# Designing an antibody Fv against the anti-sigma F factor antagonist

The target, the anti-sigma F factor antagonist from Bacillota: MNITTSLKRGVLLVRVEGELDMHVAAEFRQKVDNALETSGVQNVLFNLQGVNFIDSSGLGVLLGRYKKISGLGGVMSATQIQPQVSQIFELSGLLKIIKLYHSEKEALECL

The starting Fv, numbered sequentially along each chain: VH: QVQLQQSRAELARPGASVKMSCKASGYTFTDDATQWVKQRPGQALEWIGYILPSKGNTKNNQKFKDKATLTADKSSSTAYMQLSSLTSDDSAVYYCAREEDAIDYWGQGTTLTVSS VL: DIVLTQSPAILSVTPGDSVSLSCRASQSVIPFLHWYQQRSHESPRLLITYAFFLASGIPSRFSGNGSGTDFTLNINSVETEDFGMYFCQQSLPYPLTFGGGTKLEIK

Structure prediction before any mutation:
Amino acid sequence: MNITTSLKRGVLLVRVEGELDMHVAAEFRQKVDNALETSGVQNVLFNLQGVNFIDSSGLGVLLGRYKKISGLGGVMSATQIQPQVSQIFELSGLLKIIKLYHSEKEALECL
Amino acid sequence: QVQLQQSRAELARPGASVKMSCKASGYTFTDDATQWVKQRPGQALEWIGYILPSKGNTKNNQKFKDKATLTADKSSSTAYMQLSSLTSDDSAVYYCAREEDAIDYWGQGTTLTVSS
Amino acid sequence: DIVLTQSPAILSVTPGDSVSLSCRASQSVIPFLHWYQQRSHESPRLLITYAFFLASGIPSRFSGNGSGTDFTLNINSVETEDFGMYFCQQSLPYPLTFGGGTKLEIK
């Protein structure tokens, strides 16, 4: 799994490639939490174009980050979710609580 | 092994204050919220509040706003809860718990008995 | 504040039975609903997180689901170590709240 973080227009942009599962959940959590702490921003955009699989551990980490970001007064959003991952997000209820955008550009214009 | 070791049982008089401790080990104390929960027999558990030790941010249930004060000592990895103006209604078991993605590890509880 | 109503209050079963425990929220909290087991004189133990997901180290006979305001903990083929209290807990919005519990006891 490859995770990159960057700041764009006051938003923490997190790009993820590979499988988001129990094997990498701890690394993902730490990179996102560290980037939030060091940057001081509250809004996060996940680009999940490169994510081809997610399990319950990965979903739990995302939902935990949603609660954390919401507690800070921020917004958690996502873009470019593959169809099979979107199905899993729908079943878990994640689609009901996060805003989805078609692209990073669209998301950054709205955030 | 994640562990939360809570201070021993307390016996207090009405009107007094007590301060309980919760020592964390097996994880990075400053990364996760420490939650506090009250349990009285025959009643649902009640959320008191949490502290984020890295910056000392707290959030309290409004019900406990003037009752409970949450602090933390990063150097000793210890969270504290002070209960003030004690009454018999404060007699309960008090838990601290870690929240990483969810509240997953709980201390053993500290029993407080308030009697005259 | 979100009210979580658990039913039944007491559920008497024989080992090997399959059971469902109900938790109803006063408004939708999906997926921020968690299930805990508490045996006599013990701390709560996390069973199900975010309505659906089995916590680490929990046997697969436990499962959870939820829709709208209605959440269910299922125990498939109850074992003797499963008897005790079960609580639901919602984790967003604040304040966090807990259900009153269901006591699972041997028939």

All structures and binding effects described here are computed, and none is measured.

## The light-chain loops and their heavy-chain neighbors

Light Leu54→Arg appears neutral for predicted binding. Neither side chain makes steady contact with the target, so the added charge presumably has nothing to act on. The starting Fv remains the working design.

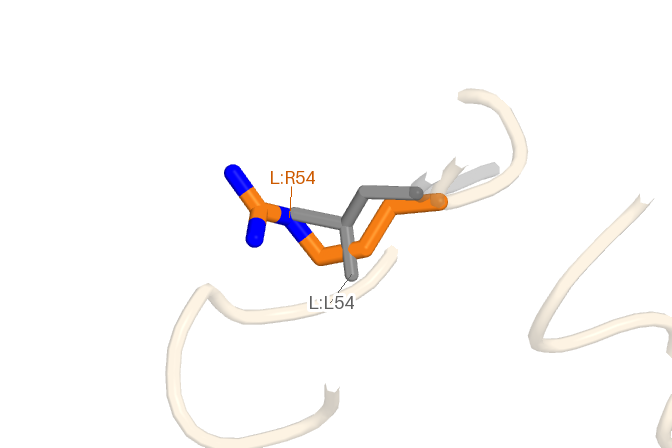
Light Leu54→Arg, with no target residue near enough to draw; close-ups show old side chains in gray, new ones in orange and target residues in blue. Here and below, any dashes link polar atoms that lie close in one sampled model; a bond that most other predictions lack is treated as absent in the text.

Heavy Asp101→Gly, light Phe32→Leu and light Phe53→Ser together signal a large predicted affinity loss. The variant has no reliable pose and is dropped. In the working design, heavy Asp101 forms salt bridges with target Arg29 and Arg65, light Phe32 packs against target Tyr66 and Ile97, and light Phe53 covers target Ser56 and Leu59. Removing a charge and both rings may strip away too much at once.

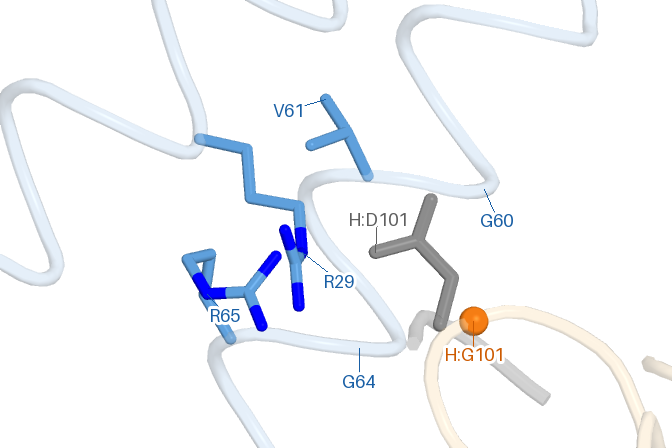
Heavy Asp101→Gly, with target Arg29, Gly60, Val61 and Arg65.

For the variant with heavy Asp101→Pro, light Phe32→Trp and light Tyr50→Val, predicted affinity falls sharply. The model cannot place it with confidence, and it is discarded. Proline cannot form salt bridges, and valine is probably too short to replace light Tyr50, which lies against target Gly60 and Leu63 and hydrogen-bonds to the backbone of target Gly64.

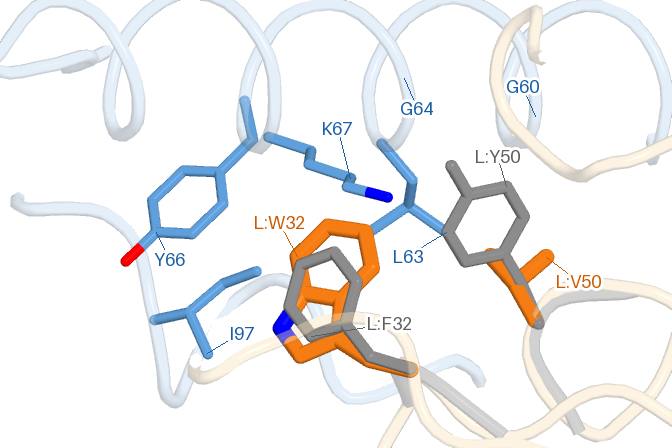
Light Phe32→Trp and Tyr50→Val, laid onto the earlier design's pose, with target Gly60, Leu63, Gly64, Tyr66 and Ile97.

Checked in silico, heavy Asp32→Tyr looks like a major downgrade, with no dependable pose, and is rejected. The aspartate has no steady target contact, so contacts do not explain the result.

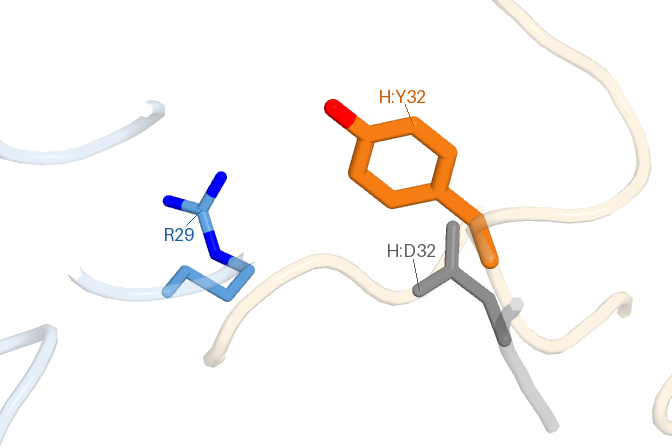
Heavy Asp32→Tyr, with target Arg29.

Light Pro31→Gly, Phe52→Leu and Phe53→Leu appear to compromise predicted binding severely. The placement becomes uncertain, and the working design stands. Light Pro31 ordinarily rests on target Leu63 and Ile97, and light Phe52 on target Ser92. Glycine may loosen its loop while the leucines offer less surface, but their effects cannot be separated.

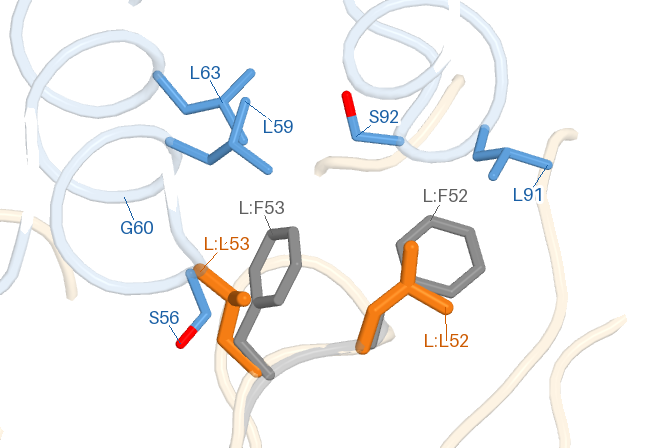
Light Phe52→Leu and Phe53→Leu, laid onto the earlier design's pose, with target Ser56, Leu59 and Ser92.

Heavy Lys55→Asn with light Phe32→Tyr and Ser91→Tyr points to a large predicted affinity loss. No convincing complex emerges, and the variant is set aside. In the working design, heavy Lys55 touches target Glu37, while light Ser91 packs against target Lys67 and shares a backbone hydrogen bond with it. A tyrosine in place of that small serine could cause crowding.

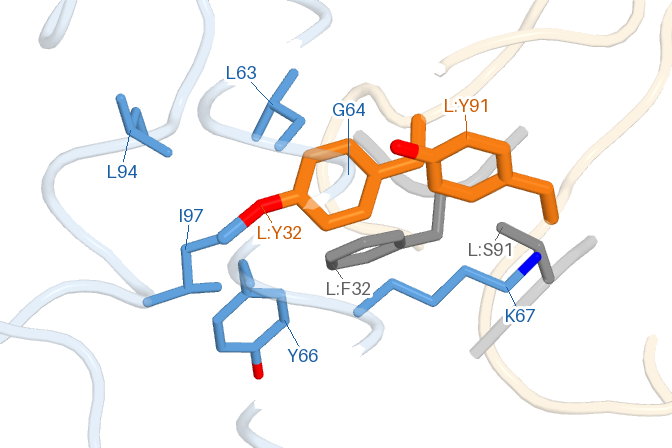
Light Phe32→Tyr and Ser91→Tyr, with target Leu63, Tyr66, Lys67 and Ile97.

## The heavy-chain loops near target Arg29

With heavy Asp31→Lys, Glu100→Asn and Ala102→Arg, predicted affinity goes up, and this variant becomes the working design. Heavy position 31 shifts from grazing target Lys68 to grazing target Gln30. Heavy Asn100 gives up the glutamate's salt bridge to target Arg29, and heavy Arg102 just reaches target Ser57.

The light chain adjusts as well: Phe32 gains packing on target Leu63 and Tyr94 hydrogen-bonds to target Lys67, while Tyr50 loses its hydrogen bond and Ser91 its packing. The new side chains' faint contacts do not explain the gain, and no single substitution can be credited.

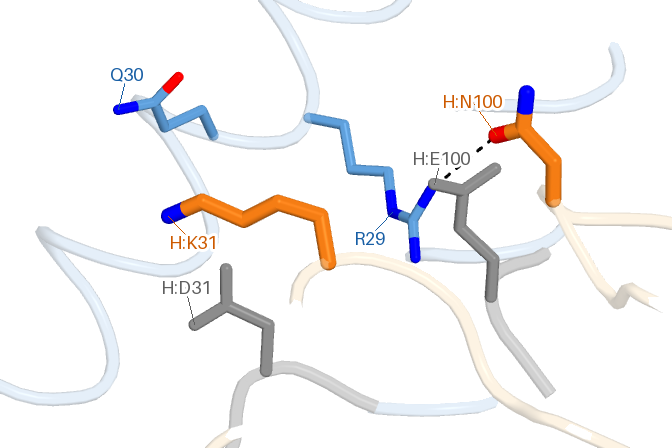
Heavy Glu100→Asn and Asp31→Lys, with target Arg29 and Gln30.

In silico, heavy Asp101→Glu looks about even and is not adopted. Both acids pack on target Gly60 and Val61 and pair with target Arg65. Glutamate also reaches target Arg29, which the aspartate now misses, but with no evident benefit. The shared negative charge may matter more here than length.

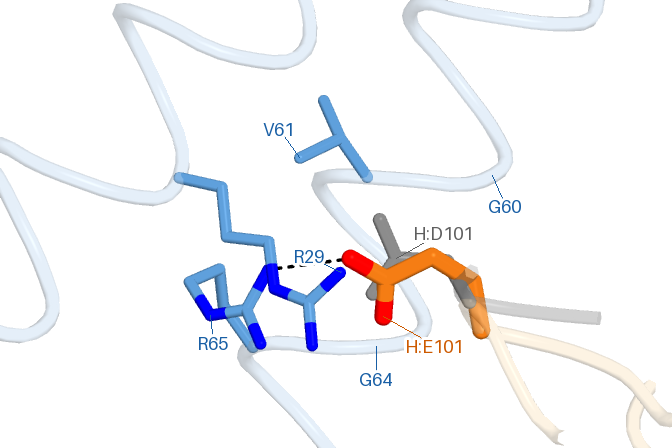
Heavy Asp101→Glu, with target Arg29, Gly60, Val61 and Arg65.

## Light CDR2 and the residues around target Lys67

Light Phe53→Met appears to boost predicted binding and joins the working design. Methionine keeps the packing on target Ser56 and Leu59 and trades target Ser92 for Gly60. Its flexible, nonpolar chain may follow this helix surface more closely than a rigid ring does. Elsewhere, heavy Lys31 gains a hydrogen bond to target Asn34, and heavy Ser54 and Lys55 gain bonds to target Glu37, while light Ser91 and Tyr94 lose theirs to target Lys67.

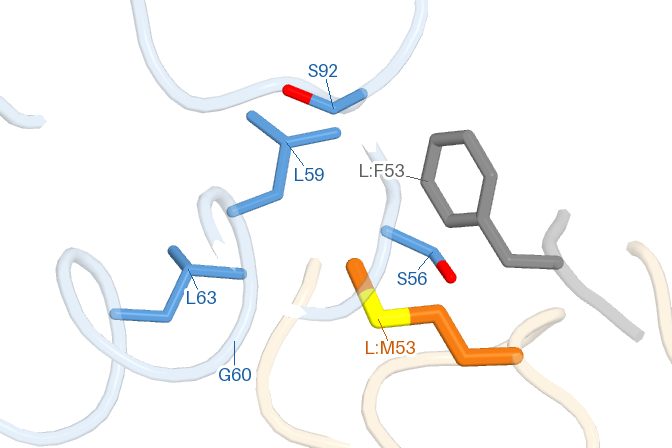
Light Phe53→Met, with target Ser56, Leu59, Gly60 and Ser92.

Heavy Glu99→Asp, heavy Arg102→Lys and light Tyr94→Glu signal a predicted affinity loss and are not kept. Heavy Glu99 packs on target Lys67 and forms a salt bridge with it, whereas aspartate makes no steady contact. Light Glu94 supplies a replacement bridge, and heavy Lys102 hydrogen-bonds to target Ser57. However, the pose shifts and the hydrogen bonds to target Asn34 and Glu37 disappear, so the new contacts apparently fail to compensate.

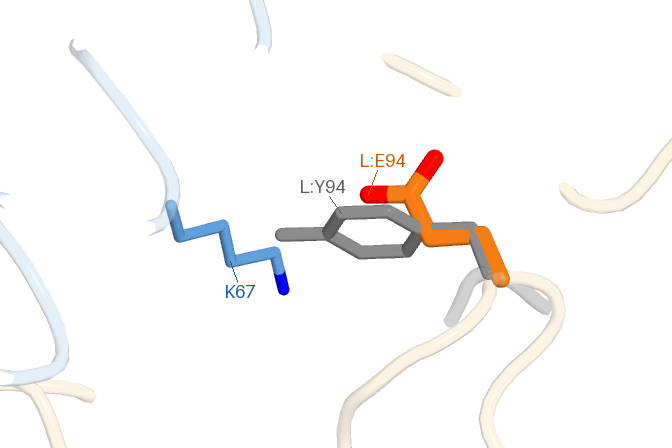
Light Tyr94→Glu, with target Lys67 and the old binder laid onto the new pose.

Predicted affinity for the light Tyr50→Asn variant drops steeply, so tyrosine stays. Asparagine still touches target Leu63 but loses the packing on target Gly60 and the backbone hydrogen bond to target Gly64, which tyrosine makes again in the working design. Glycines leave a helix backbone exposed, and a flat ring with a hydroxyl at its tip seems well suited to covering it.

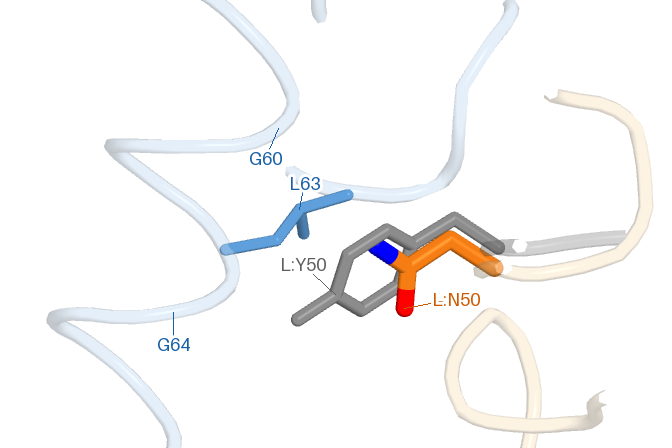
Light Tyr50→Asn, with target Gly60, Leu63 and Gly64.

Checked computationally, heavy Asp101→Trp with light Tyr50→Asp and Tyr94→Asp looks like a severe downgrade. No trustworthy pose results, and the variant is discarded. It removes the acid that pairs with target Arg29 and Arg65, the ring over target Gly60 and the ring against target Lys67. Losing light Tyr50 may be enough, judging by the preceding variant.

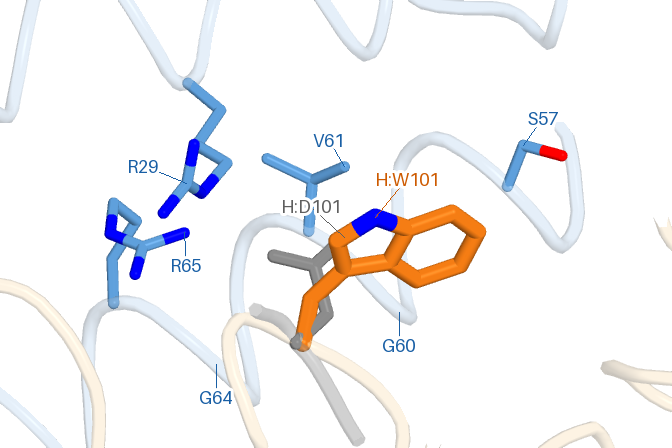
Heavy Asp101→Trp, with target Arg29, Gly60, Val61 and Arg65.

Heavy Glu99→Asp alone appears to weaken predicted binding and is not retained. Aspartate keeps the charge but is one methylene shorter, and it again fails to hold target Lys67. New salt bridges from heavy Asp32 to target Arg29 and from heavy Lys55 to target Glu37 accompany lost hydrogen bonds to target Asn34 and Glu37. This substitution could account for much of the loss in the earlier combination containing it.

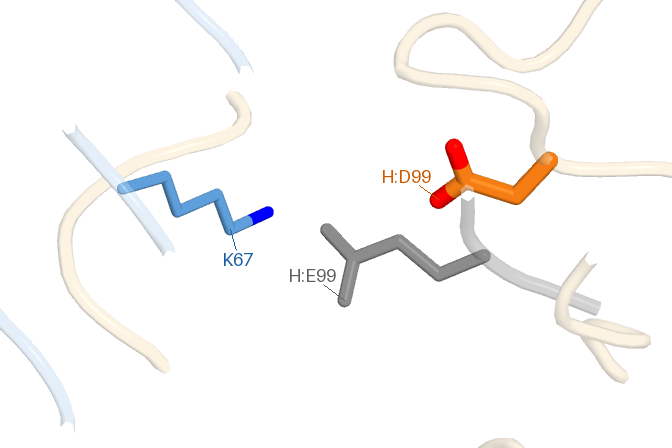
Heavy Glu99→Asp, with target Lys67.

Heavy Glu99→Gln points to a large predicted affinity loss, so glutamate remains. Glutamine has the length but no charge, and it only brushes target Lys67. The same hydrogen bonds to target Asn34 and Glu37 are lost. Together with the aspartate result, this suggests that the position needs both charge and reach, with charge the more important.

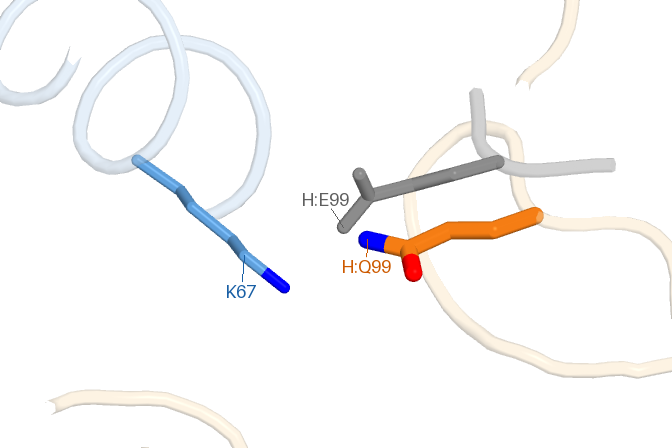
Heavy Glu99→Gln, with target Lys67.

## Across the light-chain loops

With light Pro31→Met, Tyr94→Gly and Leu96→Asn, predicted affinity falls sharply, and the working design is unchanged. Light Met31 packs on target Ser92 rather than on target Leu63, where the proline sits. Light Asn96 adds a hydrogen bond to target Lys67, but light Gly94 has no ring to lay against that lysine. The heavy Ser54 and Lys55 contacts with target Glu37 also vanish. The new bond probably cannot repay these losses.

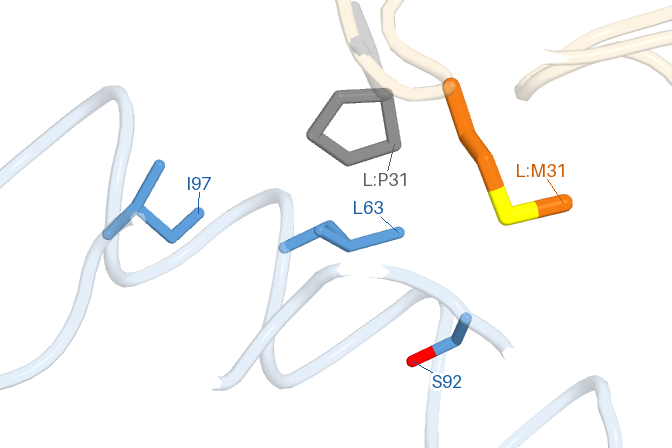
Light Pro31→Met, with target Leu63, Ser92 and Ile97.

In silico, heavy Ser54→Leu with light Phe32→Trp and Ser91→Phe looks like a major downgrade and is rejected. Heavy Leu54 cannot hydrogen-bond to target Glu37. In a shifted pose, light Trp32 leaves target Tyr66 and Ile97 and spreads over target Leu59, Gly60, Leu63, Ser92 and Leu94, while light Phe91 moves from target Lys67 to Leu63. The larger rings may gain their contacts by displacing the rest of the Fv.

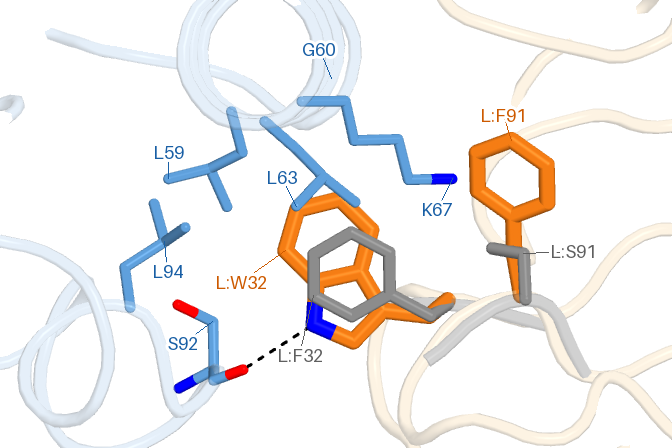
Light Phe32→Trp and Ser91→Phe, with target Leu59, Leu63, Lys67 and Ser92 and the old binder laid onto the new pose.

Light Phe52→Leu, Met53→Asn and Leu96→Gln appear to compromise predicted binding and are not carried forward. Light Leu52 loses target Ser92, and polar light Asn53 keeps only target Ser56, giving up Leu59 and Gly60. Light Gln96 hydrogen-bonds to target Lys67, while heavy Arg102 comes close to the like charge of target Arg29. Lost nonpolar packing is a plausible cause, though it is not isolated.

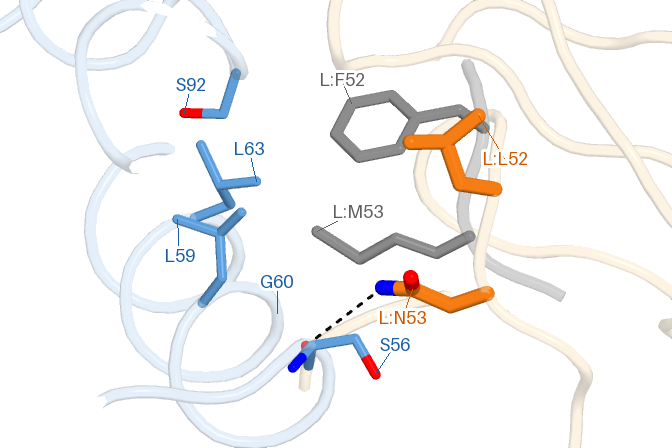
Light Met53→Asn and Phe52→Leu, with target Ser56, Leu59, Gly60 and Ser92.

## The interface as a whole

The best design carries heavy Asp31→Lys, Glu100→Asn and Ala102→Arg, together with light Phe53→Met. It is predicted to bind far better than the starting Fv, with a confidently modelled interface.

Its sequence: VH: QVQLQQSRAELARPGASVKMSCKASGYTFTKDATQWVKQRPGQALEWIGYILPSKGNTKNNQKFKDKATLTADKSSSTAYMQLSSLTSDDSAVYYCARENDRIDYWGQGTTLTVSS VL: DIVLTQSPAILSVTPGDSVSLSCRASQSVIPFLHWYQQRSHESPRLLITYAFMLASGIPSRFSGNGSGTDFTLNINSVETEDFGMYFCQQSLPYPLTFGGGTKLEIK

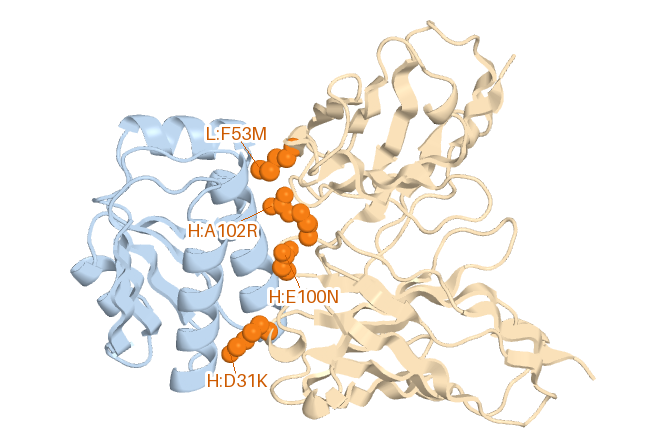
The final complex, with the target in pale blue, the binder in pale orange and side chains that differ from the start as orange spheres.

The predictions favor acids facing the target's basic residues: glutamate specifically at heavy 99 for target Lys67, and aspartate or glutamate at heavy 101 for target Arg29 and Arg65. Over the target's exposed helix, they favor tyrosine at light 50 and flexible, nonpolar methionine at light 53.

Light Pro31, Phe32 and Phe52 complete the packing on target Leu63, Tyr66, Ile97 and Ser92, and light Ser91, Leu92 and Tyr94 surround target Lys67. Hydrogen-bond donors at heavy 31, 54 and 55 engage target Asn34 and Glu37. These roles are less certain, since none of these positions is varied alone.

The predictions argue against shortening or neutralizing heavy Glu99, replacing light Tyr50 with a small side chain, or putting tyrosine at heavy 32. Combinations that enlarge light Ser91, or that trade established packing for a new polar contact with target Lys67, are also best avoided.